A methionine sits between a tyrosine and a pair of leucines on the helical face of the target, a TPM domain-containing protein from Winogradskyella. An 89-residue minibinder meets this face with its second and third helices. All structures and outcomes described here are computed, and none comes from an experiment.

Target sequence: MKKVPYLIVAFIILFGCKDNKNTTVSSYIPENVNQSVVYDTSNLFTQSERDSLTQKILDFEKQTTNQTAVLTVDSIPKNEDILYFGTQVAESWGIGTKEKNNGLLITISKNDRKIAISTGFGMEKTISDYECQMIIDNIIVPEFKSEMYYEGVSKALDSLFLLWD

Starting binder: DEFDEKFKKFLKALDLEIEEALKEYLKLPPEERKKFYRKNFINILFSMSQVLEEFPEESGDPEEYYKYRKLLKEKLKKFRKLFEEFEEQ

A model of the two together, with the target as the first chain:
């Protein structure tokens, strides 16, 4: 069986995604930007803070080849799981390499107060899902409750980079 | 220099904390060990992040920063490995 006919039907449903200014699921995923690794669409960070996070991410990538990004959005669809959303974004943006599955994305939904760490396939052997959740719950969330978004993300990156060989 | 002395003191304190944490962990009943591990893991990560944030980025040598981070990674790896043997049970 080389063809799956139901794939054609699903493709046709997407015909209305162009030139639409109204919010859709696709509007939550920023367009590709030139090599930016901090996609702060919710303006959670100052320019100086974005530059600092960017430098930390790029220095780690230079040392290890491991690719990291941070995405902030205002909201995701109410029934959407933020970990699944972040995984879809990471795949769409090509974060990490196919050979190494060495990608990591921190996704923050500002208004929903939701955070996810999405990692490449097989990375649970390096940074477990349990460790990611511990970092979210005990490092990121406490800082975010005080509206200290940069401090939360910066400390989370430090922790992830200490765990990630 | 000032950071190097602070870092050496931090490593000494961290070594003692890890040693004491292992001793306490082994005394705990198995059902209490996971919560104890979580608390120590988070405290260690937070302390390591804080000491790295004190590195003088403007005047410091980036190669020295990487050496300090590598030393912390080795301590963390040792900590994780010491407790990993008990989680697989």
């Amino acid at each position: 069986m080389k063809k799956v006919p139901y794939l054609i039907v699903a493709f046709i449903i997407l015909f209305g995604c162009k030139d639409n200014k109204n919010t859709t699921v696709s509007s939550y995923i920023p367009e590709n930007v030139n090599q930016s690794v901090v996609y702060d669409t919710s303006n959670l960070f100052t320019q100086s803070e974005r530059d600092s996070l960017t430098q930390k991410i790029l220095d780690f990538e230079k040392q290890t080849t491991n690719q990291t990004a941070v995405l902030t959005v205002d909201s995701i669809p109410k029934n959407e799981d933020i970990l699944y959303f972040g995984t879809q974004v990471a795949e769409s943006w090509g974060i990490g390499t196919k050979e190494k599955n060495n990608g990591l994305l921190i996704t923050i939904s500002k208004n929903d107060r939701k955070i996810a760490i999405s990692t490449g396939f097989g990375m649970e052997k390096t940074i477990s899902d349990y460790e990611c959740q511990m970092i979210i719950d005990n490092i990121i969330v406490p800082e975010f409750k005080s509206e200290m978004y940069y401090e939360g993300v910066s400390k989370a990156l430090d922790s992830l980079f200490l765990l990630w060989d | 220099d000032e950071f190097d002395e602070k870092f050496k003191k931090f490593l000494k304190a961290l070594d003692l904390e890890i040693e004491e944490a292992l001793k306490e962990y082994l005394k705990l009943p198995p059902e209490e060990r996971k919560k104890f591990y979580r608390k120590n893991f988070i405290n260690i990560l937070f302390s390591m992040s804080q000491v790295l944030e004190e590195f003088p980025e403007e005047s410091g040598d980036p190669e020295e920063y990487y050496k300090y981070r590598k030393l912390l990674k080795e301590k963390l790896k040792k900590f994780r490995k010491l407790f990993e043997e008990f989680e697989e049970q």

## Variant 1: positions 38 and 49

R38E+S49I alters the binder's second helix, where R38 rests on target M134 and S49 hydrogen-bonds to target D158. The pair renders the binder more potent in the prediction, making this the best design so far. E38 keeps M134 and gains a hydrogen bond to target Y130, while I49 lies against target K155 and D158. Either the new bond or the larger nonpolar surface could be responsible.

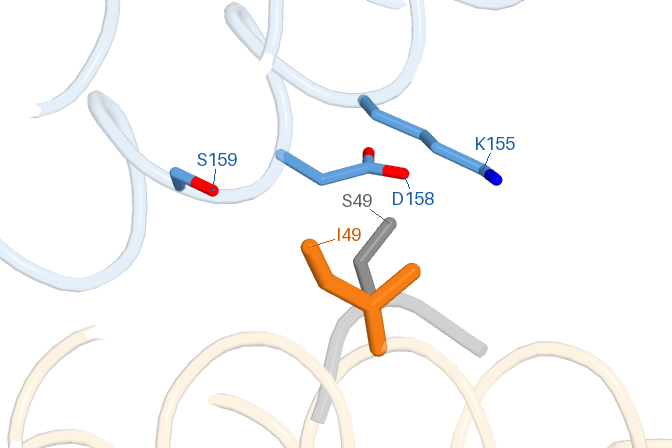
S49I beside target K155, D158 and S159, with the old side chain gray, the new one orange and target residues blue. Dashes in these pictures mark polar contacts in a single prediction; a bond that most other predictions lack is treated as absent in the text.

## Variant 2: positions 48 and 73

M48R+K73E replaces two binder residues that lean on target L162. Predicted binding falls sharply, and the swaps are dropped. The variant has no reliable placement on the target, so its contacts cannot be read. A charged arginine may be a poor substitute for methionine against a leucine.

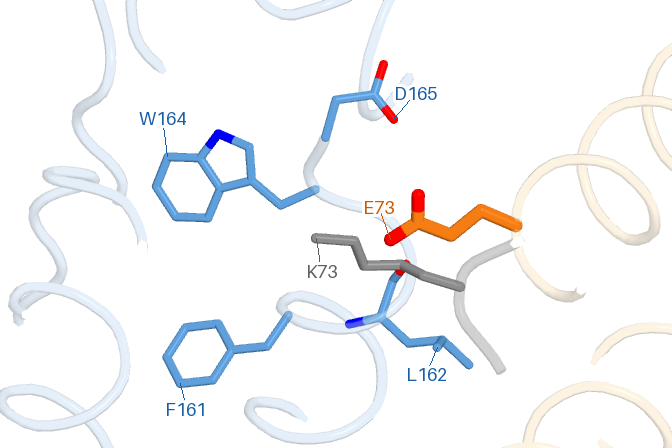
K73E near target F161, L162, W164 and D165.

## Variant 3: positions 38 and 42

E38A+I42A shortens E38, which touches target Y130 and M134, and I42, which touches target N138. The modelled complex binds far less tightly than the best design so far. The alanines still reach M134 and N138, but position 38 loses Y130 entirely. The lost hydrogen bond and thinner packing probably both matter.

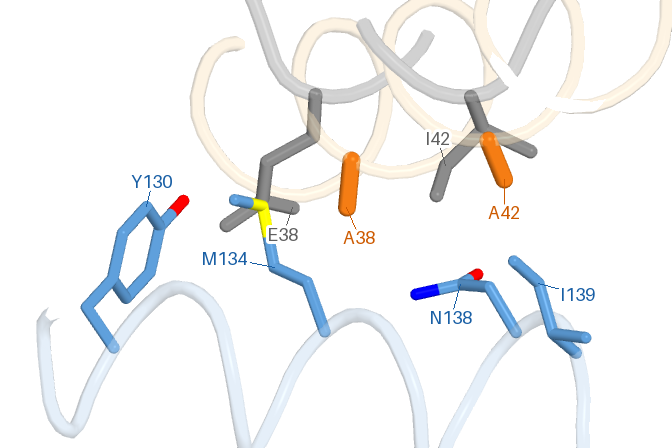
E38A+I42A facing target Y130, M134, N138 and I139.

## Variant 4: positions 53 and 66

In E53Q+Y66R, binder E53 only grazes target K155, whereas Y66, on the third helix, contacts target D59, Q63 and the F60 backbone. Predicted binding holds steady, and neither swap is kept. Neither new residue has a lasting contact, though binder Y37 now meets target M134. This edge of the interface seems forgiving.

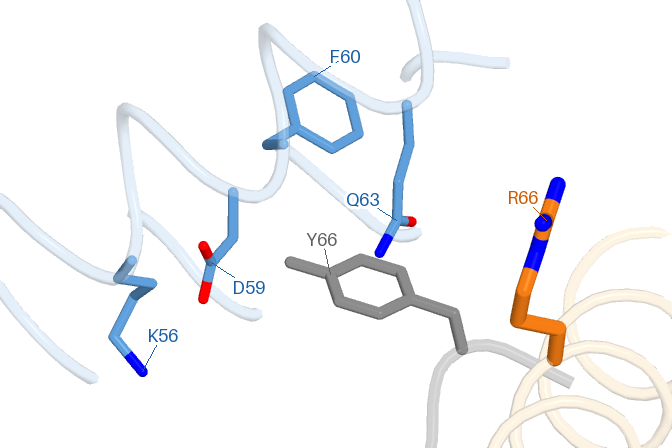
Y66R near target K56, D59, F60 and Q63.

## Variant 5: positions 76 and 80

L76E+R80K changes the third helix. L76 covers target L162 and L163, while R80 touches L163, forms a salt bridge with target E131 and hydrogen-bonds to the target T126 backbone. With these swaps the modelled complex weakens, so they are discarded. K80 keeps the salt bridge but loses T126 and L163. E76 gives up L162 and brings its negative charge close to E131, a likely source of repulsion.

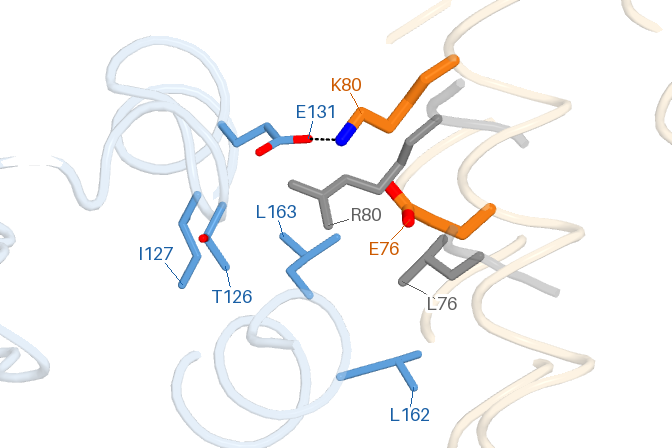
L76E+R80K among target T126, I127, E131, L162 and L163.

## Variant 6: positions 46 and 66

F46E+Y66F removes a binder ring that touches target I139 and the hydroxyl of Y66, the residue bonded to the target F60 backbone. In short, better binding is predicted, and this becomes the best design so far. E46 makes no persistent contact, and F66 keeps target D59 and Q63 without the hydrogen bond. The contacts do not explain the gain.

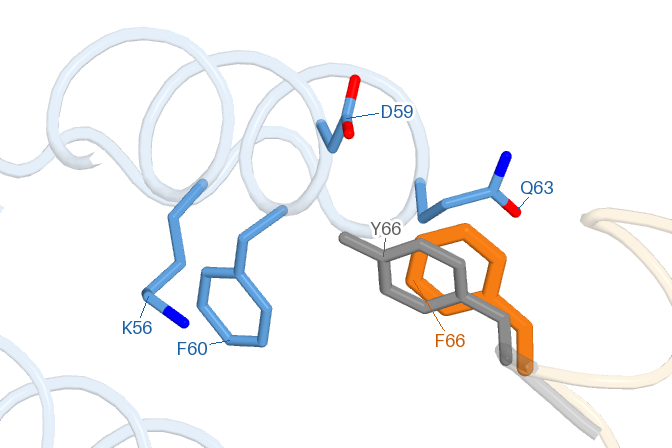
Y66F beside target K56, D59, F60 and Q63.

## Variant 7: positions 52 and 80

L52N+R80G replaces L52, which brushes target L162, and strips away the side chain that links position 80 to target T126, E131 and L163. The pair leaves the binder less potent in the model and is not retained. N52 still brushes L162, but G80 holds nothing and the binder shifts on the target. Losing the arginine's bonds is the likelier cause, and glycine may also loosen the helix.

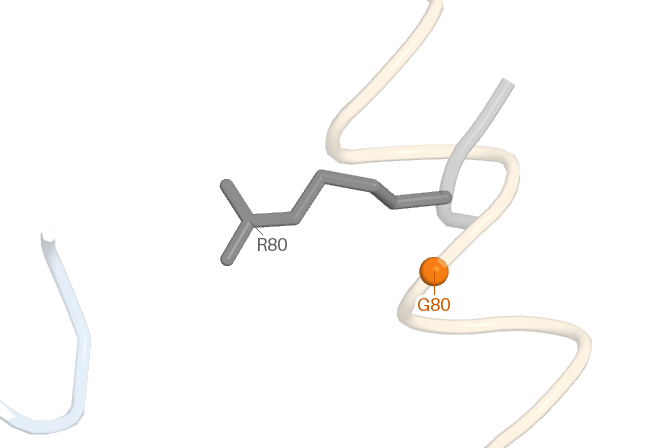
R80G, with the old binder laid onto the new pose and no target residue close enough to draw.

## Variant 8: positions 66 and 80

F66V+R80Y shrinks the ring lying on target D59 and Q63 and exchanges the partner of target E131 for tyrosine. The prediction is much weaker binding, and both swaps are set aside. No dependable pose emerges. Tyrosine cannot form the salt bridge, which plausibly contributes, although the valine may share the blame.

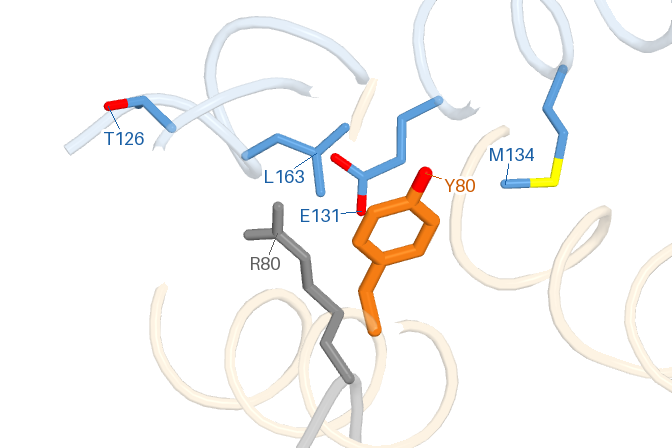
R80Y near target T126, E131, M134 and L163, with the variant laid onto the earlier design's pose.

## Variant 9: positions 76 and 80

L76F+R80K revisits the leucine over target L162 and L163 and the arginine at target E131. The modelled complex binds about as tightly as the best design so far, which stays in place. F76 touches L163, and K80 retains the salt bridge. Since lysine is tolerated here, the loss in variant 5 probably stems from L76E.

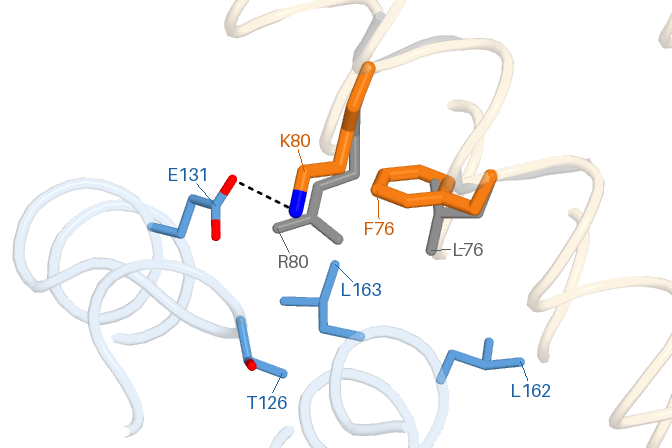
L76F+R80K among target T126, E131, L162 and L163.

## Variant 10: positions 34 and 49

K34Q+I49D alters K34, which rests on target Y130, and I49, which lies over target D158 and S159. Predicted binding worsens, and the swaps are left behind. Q34 scarcely reaches Y130. D49 gains a hydrogen bond to S159 but places its charge beside D158, and that repulsion, perhaps with the reduced Y130 contact, appears to outweigh the bond.

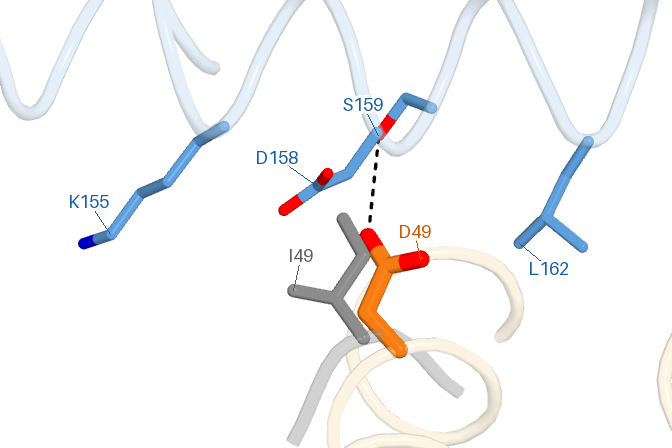
I49D beside target K155, D158, S159 and L162.

## Variant 11: positions 42 and 73

I42V+K73E trims I42, which here spans target M134, N138 and I139, and reverses the charge of K73, now hydrogen-bonded to the target W164 backbone. The complex is predicted to hold much as before, and the swaps are not adopted. V42 keeps only N138, while E73 lies on target L162. This tolerance of glutamate suggests that M48R drove the loss in variant 2, although the surrounding design differs.

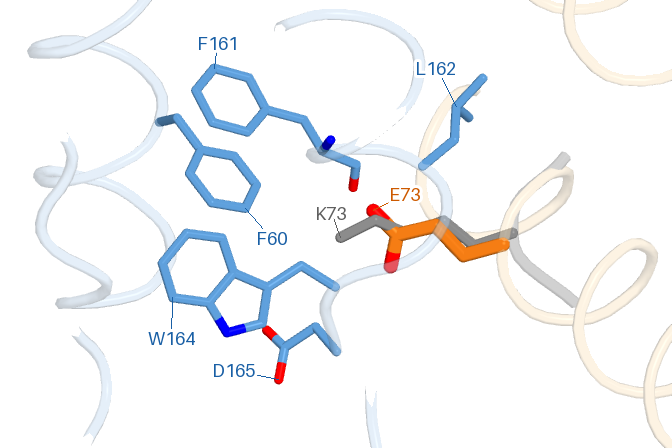
K73E near target F60, F161, L162, W164 and D165.

## Variant 12: positions 45 and 86

L45Y+F86K changes L45, seated against target S159 and L162, and F86, which has no regular target contact. The likely result is far worse binding, so neither swap survives. The variant cannot be placed with confidence. Tyrosine may be too bulky for the middle of the interface, or lysine at 86 may disturb the binder's own fold.

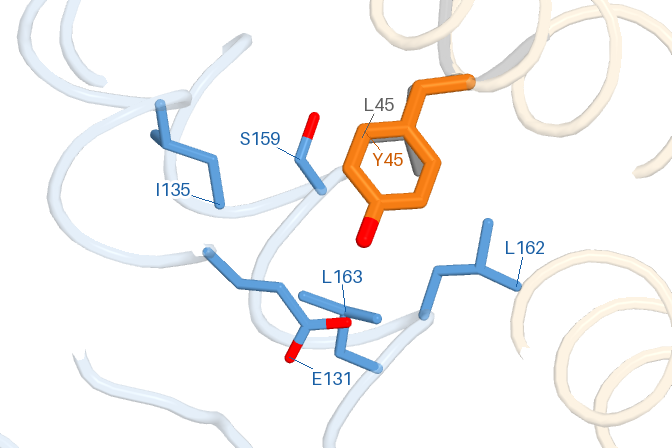
L45Y among target E131, I135, S159, L162 and L163.

## Variant 13: positions 40 and 73

N40A+K73A replaces N40, which does not engage the target, and K73, with its bond to the target W164 backbone. The swaps make the binder more potent in the prediction, giving a new best design so far. A40 still makes no stable contact, and A73 sits against target L162. A small nonpolar group may suit that leucine, and alanine favors helices, so either swap could help.

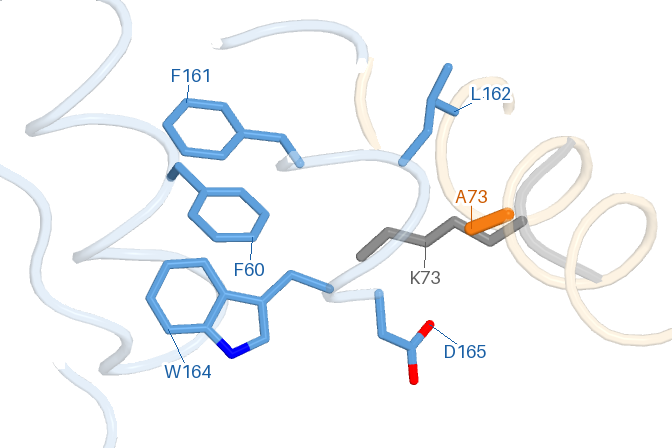
K73A near target F60, F161, L162, W164 and D165.

## Variant 14: positions 11 and 69

L11M+R69L changes L11, a first-helix residue with no lasting target contact, and R69, which leans on target F60. Computed binding is flat, and the swaps are not carried forward. M11 likewise stays out of the interface, while L69 touches target F60 and F161. The extra nonpolar contact brings no evident benefit.

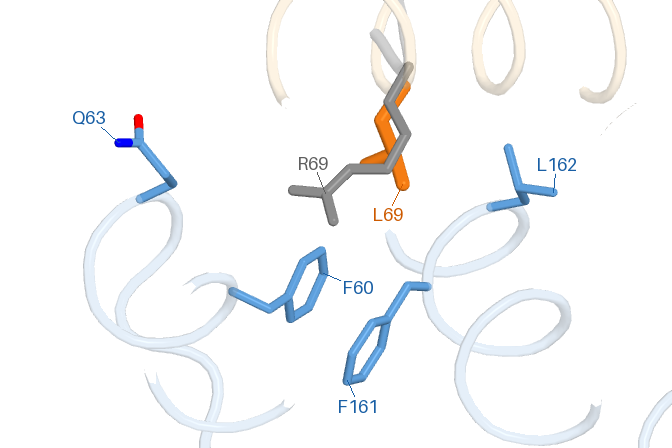
R69L beside target F60, Q63, F161 and L162.

## Variant 15: positions 62 and 69

P62K+R69L replaces P62, which has no consistent target partner, and again the arginine on target F60. The complex is expected to bind about as tightly as the best design so far, which is retained. K62 forms a salt bridge with target D59, while L69 only skims target F60 and L162. A salt bridge at the rim may be too exposed to water to add much.

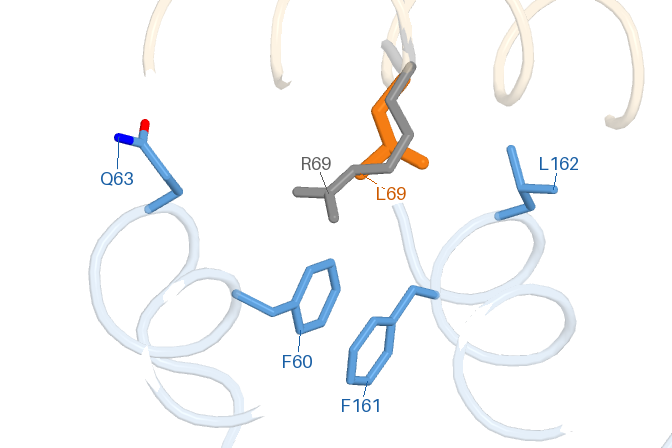
R69L near target F60, Q63, F161 and L162.

## What the target asks of a binder

The best design overall is variant 13, which carries R38E+N40A+S49I+F46E+Y66F+K73A. It is predicted to bind far better than the starting binder, with a confidently modelled interface.

Final binder: DEFDEKFKKFLKALDLEIEEALKEYLKLPPEERKKFYEKAFINILESMIQVLEEFPEESGDPEEYFKYRKLLAEKLKKFRKLFEEFEEQ

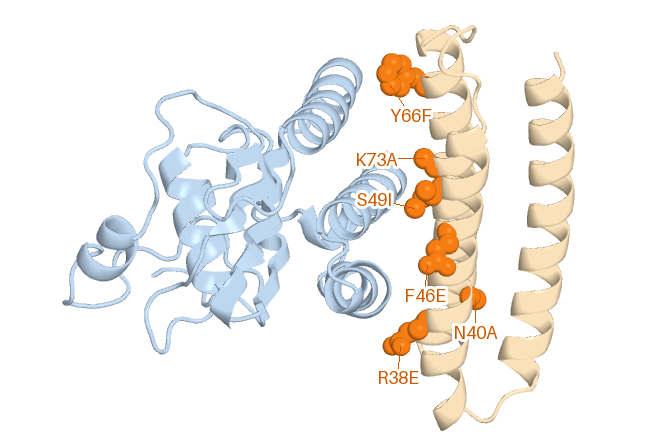
The whole final complex, with the target pale blue, the binder pale orange and side chains that differ from the start as orange spheres.

The predictions favor a nonpolar center, with binder F41, I42, L45, M48 and L76 covering target M134, L162 and L163. F41 is never varied, so its role rests on contacts alone. On either side of this center, they favor glutamate at 38 to hydrogen-bond with target Y130, isoleucine at 49 over target D158 and S159, and a positive charge at 80 to pair with target E131. Alanine suits position 73, while 66 and 69, near target F60 and Q63, accept more than one kind of side chain.

The predictions disfavor acids at 49 and 76, next to target D158 and E131, as well as loss of the charge at 80 and alanines at both 38 and 42. Arginine at 48 and tyrosine at 45 also look risky. Because every swap comes with a partner, these preferences for individual positions remain inferences.